# Reshaping a nanobody against a dienelactone hydrolase domain

The target was a eukaryotic protein containing a dienelactone hydrolase domain, and the binder was a 113-residue nanobody.

Target sequence: MQKVTFGDAQIPGYECGDKSSPAVIVIQEWWGVTENIQRQALKLSEDGGFRCIVPDLYKGKLGVDVEEAHHLMTSLDWPNAKDELVECAKYLRASGSPKVGVVGFCMGGALALIAAQHADDVTCAAPFYGTPDPAICQTDKITKPVQAHFGELDNLAGFSDPDAAKKLLANLRAAGSDCELHMYPNVGHAFMNDLPAPYPDWDAREKTQGFPRFDSAQVNAAWSRLLEFFRKHLA

Starting nanobody: QVQLQESGGGLVQAGGSLRLSCAASGNISSIFTMGWYRQAPGKEREFVAAIYSNGILVYADSVKGRFTISRDNAKNTVYLQMNSLKPEDTAVYYCASRFNIYWGQGTQVTVSS

The site combined a helical stretch of the target, from V66 to W78, with loops bearing W30, D133 and N155 through F159, and nearby Q209. Numbering runs sequentially along each chain, with no antibody scheme. Every structure and outcome here came from computer prediction, not from an experiment.

Each step altered the working design, the best nanobody so far, and was compared with it. Substitutions always refer to the nanobody.

1. I56T/N100Y changed I56 in CDR2, which rested against target Q209, and N100 in CDR3, which hydrogen-bonded to the backbone of target T74. Predicted affinity fell sharply. No reliable binding arrangement emerged, so neither substitution could be singled out.

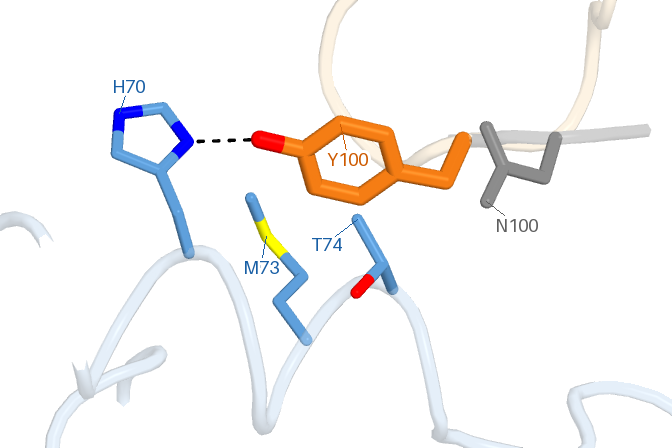
N100Y near target H70, M73 and T74, with the old side chain gray, the new one orange and target residues blue. The close-ups each come from a single predicted structure, whose polar contacts are dashed; the text goes by what most predictions agree on, which may be fewer bonds.

2. N54S shortened a CDR2 residue that touched target N155 and L156 and hydrogen-bonded to N155. The nanobody was predicted to bind less tightly. Serine kept both neighbors but lost the hydrogen bond, and binder N100 lost its bond to T74. Serine may be too short to reach a polar partner here.

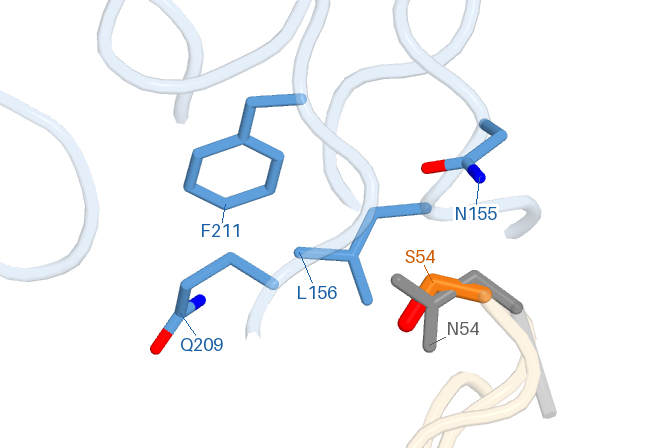
N54S with target N155, L156, Q209 and F211.

3. Y52T replaced a CDR2 tyrosine that lay against target W30, H70, M73 and L156 and hydrogen-bonded to H70. Binding was expected to be severely compromised. The nanobody could not be placed with confidence, plausibly because a small threonine cannot span the space the ring filled.

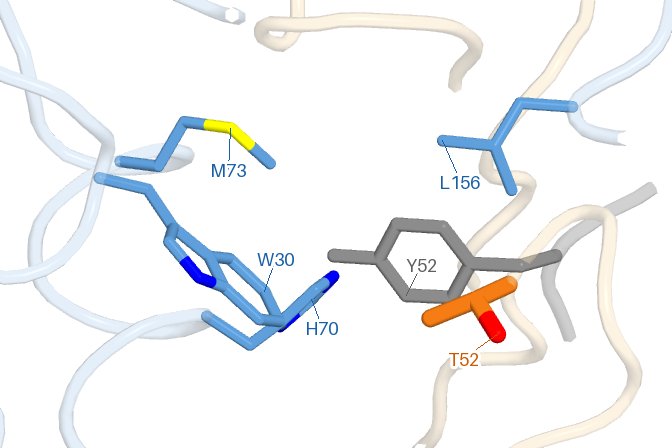
Y52T with target W30, H70, M73 and L156.

4. S29K lengthened a CDR1 residue that only grazed target G158 and K167. The predicted consequence was roughly preserved binding. Lysine merely brushed A157, while binder F32 traded G158 for M73 and L156. Position 29 seemed peripheral, and the starting nanobody remained the working design.

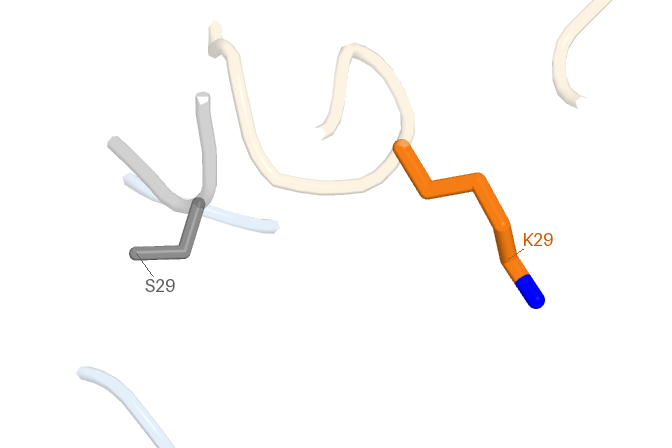
S29K, with the old binder superimposed on the new pose and no target residue close enough to draw.

5. F32Y added a hydroxyl to the CDR1 ring that sat against target G158 and F159. Computed affinity was greatly reduced. Tyrosine kept those contacts, but binder R98 lost its hydrogen bonds to the backbone of T131 and G158. The hydroxyl may have disturbed the arginine's fit.

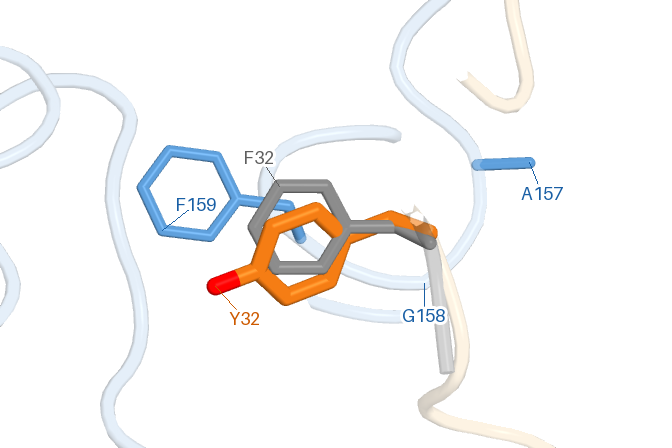
F32Y with target A157, G158 and F159.

6. V58L enlarged a CDR2 side chain that touched target E67. The model indicated tighter binding. Leucine reached V66 and H70 as well, suggesting that its extra length covered more of the helix. V58L entered the working design.

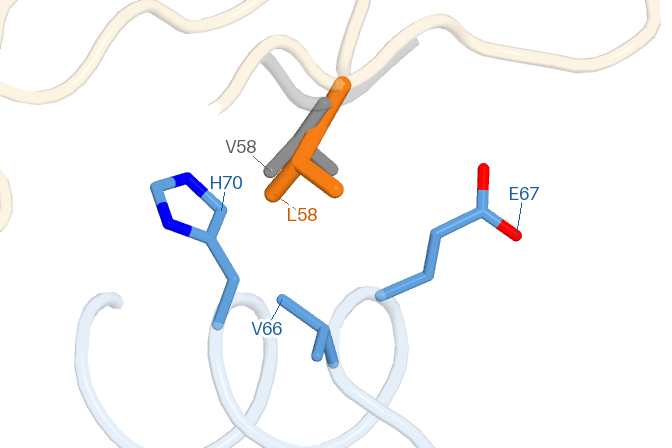
V58L with target V66, E67 and H70.

7. I56L moved the branch point of the CDR2 residue resting against target Q209. Binding was expected to improve. Leucine only skimmed W30, T208 and Q209, and binder N54 lost its hydrogen bond to N155, so the contacts did not explain the gain. I56L was carried forward.

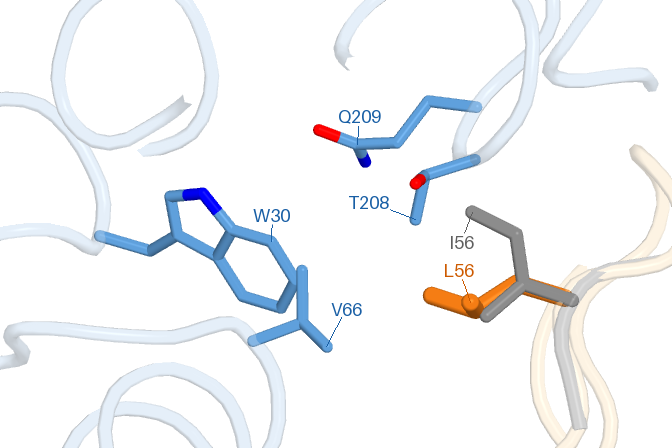
I56L with target W30, V66, T208 and Q209.

8. S30R/L58V changed CDR1's S30, which grazed target D133 and G158, and L58, then touching V66 and H70. The predicted result was weakened binding. Arginine met P134, and valine contacted V66 and E67 but not H70. Binder Y37 gained hydrogen bonds to H70 and T74. Undoing step 6 was a likely cost, though S30R was never tested alone. The pair was dropped.

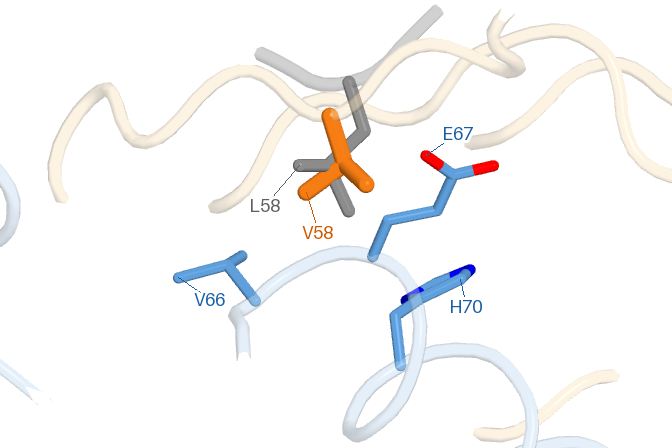
L58V with target V66, E67 and H70.

9. T33I/M34T changed two CDR1 residues with no consistent target contact. Predicted affinity rose. Isoleucine lightly touched target H70 and M73, threonine made no lasting contact, and binder K64 lost its salt bridge to E67. Added nonpolar surface or a subtle loop shift might have helped, but neither substitution could be credited separately. Both joined the working design.

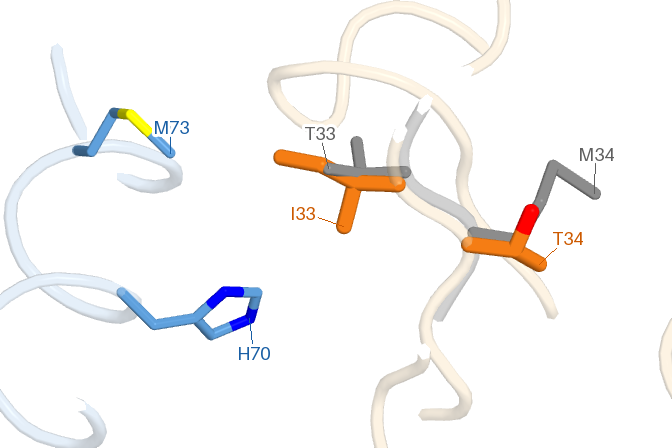
T33I/M34T with target H70 and M73.

10. L58E/I101R put charges at L58, which covered target V66, E67 and H70, and at CDR3's I101, which touched D133. The nanobody was modelled as binding less tightly. Glutamate hydrogen-bonded to H70, while arginine formed a salt bridge with D133 and reached W78 and I136. However, binder Y52 lost its W30 contact and its own bond to H70. That disruption, or an acid near E67, may have outweighed the gains. Neither substitution was kept.

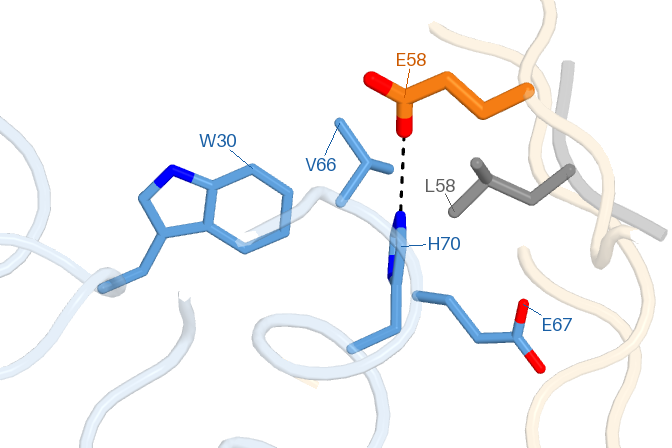
L58E with target W30, V66, E67 and H70.

11. R98S/N100F altered CDR3, where R98 formed a salt bridge with target D133 and hydrogen-bonded to the G158 backbone, and N100 touched T74. Binding was expected to suffer. Serine only brushed D133, while phenylalanine lay against H70 and T74. Losing the arginine's polar links was a plausible cause, although the paired change left that unproven.

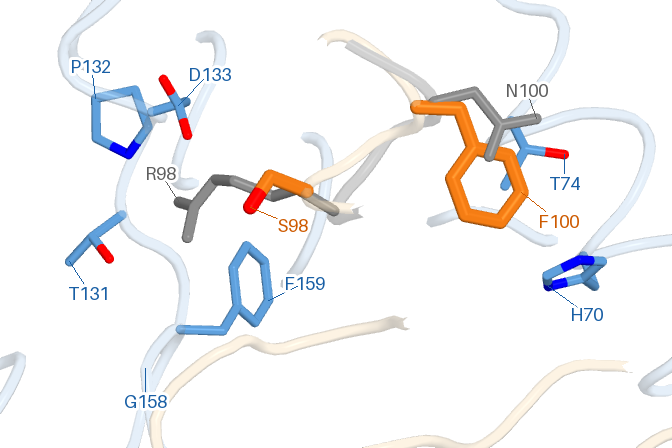
R98S/N100F with target H70, T74, T131, P132, D133, G158 and F159.

12. Y52M put a flexible chain in place of the ring that contacted target W30, H70 and M73. The computed consequence was weakened binding. Methionine made only glancing contact with W30 and L156 and had no hydrogen bond to H70. Nonpolar bulk alone apparently could not replace tyrosine.

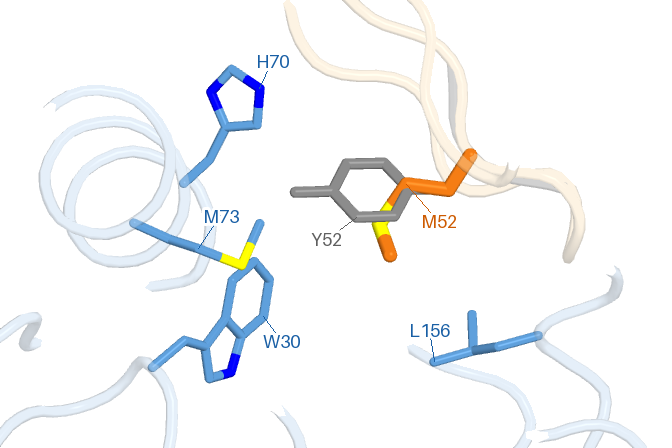
Y52M with target W30, H70, M73 and L156.

13. Y52R placed a positive charge at the same position, among target W30, H70 and M73. Predicted affinity dropped steeply. No dependable pose was found. A charge probably suited these largely nonpolar surroundings poorly, and like threonine and methionine, arginine lacked the aromatic ring.

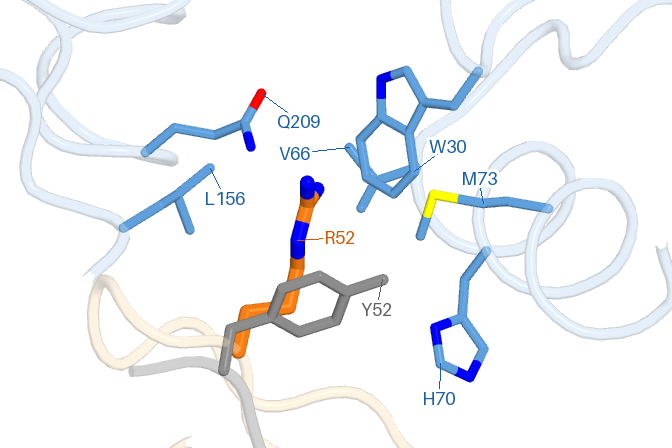
Y52R, with the variant superimposed on the earlier design's pose, beside target W30, V66, H70, M73, L156 and Q209.

14. N54L replaced the asparagine that touched target N155 and L156 and by now hydrogen-bonded to the Q209 backbone. The nanobody was predicted to bind far less tightly. Leucine added a contact with F211 but could not make that bond. Binder F32, S53 and L58 also lost contact with G158, A157 and V66, respectively, suggesting a wider shift in fit.

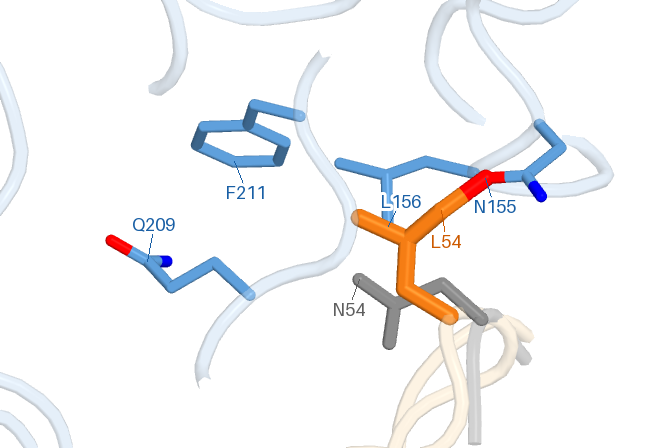
N54L with target N155, L156, Q209 and F211.

15. N54V put a smaller, branched side chain at that spot beside target N155, L156 and Q209. Binding was expected to be badly compromised. Valine touched N155 and L156 without the Q209 bond, and although binder S53 gained a bond to the N155 backbone, the F32 contact with G158 and the S53 contact with A157 were lost. Together with serine and leucine, this suggested that the position needed both asparagine's reach and its polarity.

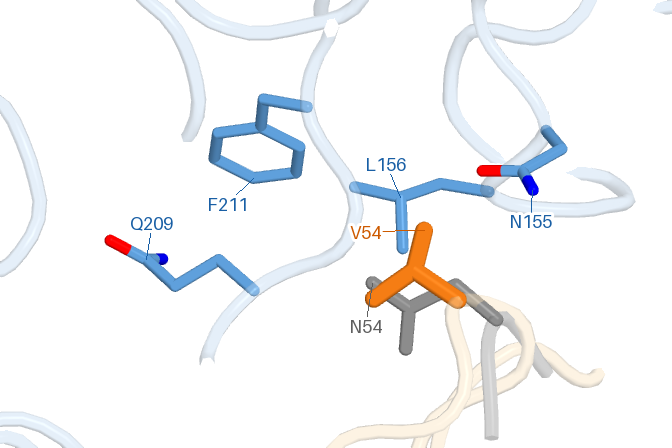
N54V with target N155, L156, Q209 and F211.

The best design overall came from step 9 and carried T33I/M34T/I56L/V58L. Its interface was confidently modelled, and its predicted binding was far better than the starting nanobody's.

Final nanobody: QVQLQESGGGLVQAGGSLRLSCAASGNISSIFITGWYRQAPGKEREFVAAIYSNGLLLYADSVKGRFTISRDNAKNTVYLQMNSLKPEDTAVYYCASRFNIYWGQGTQVTVSS

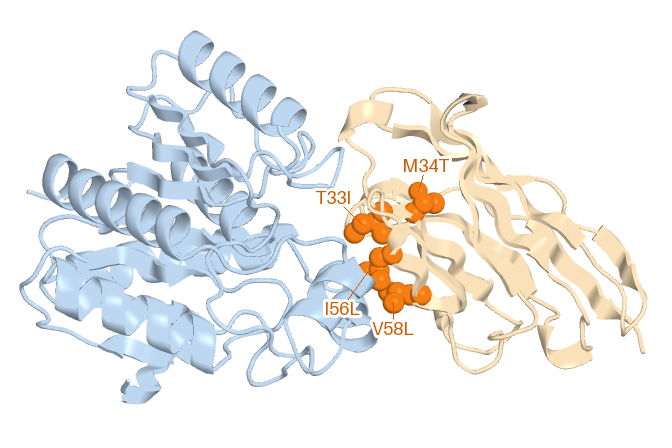
The final complex, with the target pale blue, the binder pale orange and side chains that differ from the start shown as orange spheres.

Along the target's helix, the predictions favored aromatic and nonpolar side chains: binder Y52 against W30, H70 and M73, with its hydrogen bond to H70, and L58 across V66, E67 and H70. Binder F47 and F99 also covered this stretch but were never varied. Leucine was preferred at 56, as was the I33/T34 pair, for less clear reasons.

At the target's loops, the predictions favored binder F32 against G158 and F159, and N54 beside N155 and L156, bonding to the Q209 backbone. Target D133 was met by a salt bridge from binder R98 and a hydrogen bond from Y102, both probably worth keeping.

The changes to avoid, on these predictions, were removing the ring at 52, adding a hydroxyl at 32, and making 54 shorter or nonpolar. Shrinking or charging 58 also looked unfavorable, and new polar contacts did not necessarily pay when existing ones were displaced.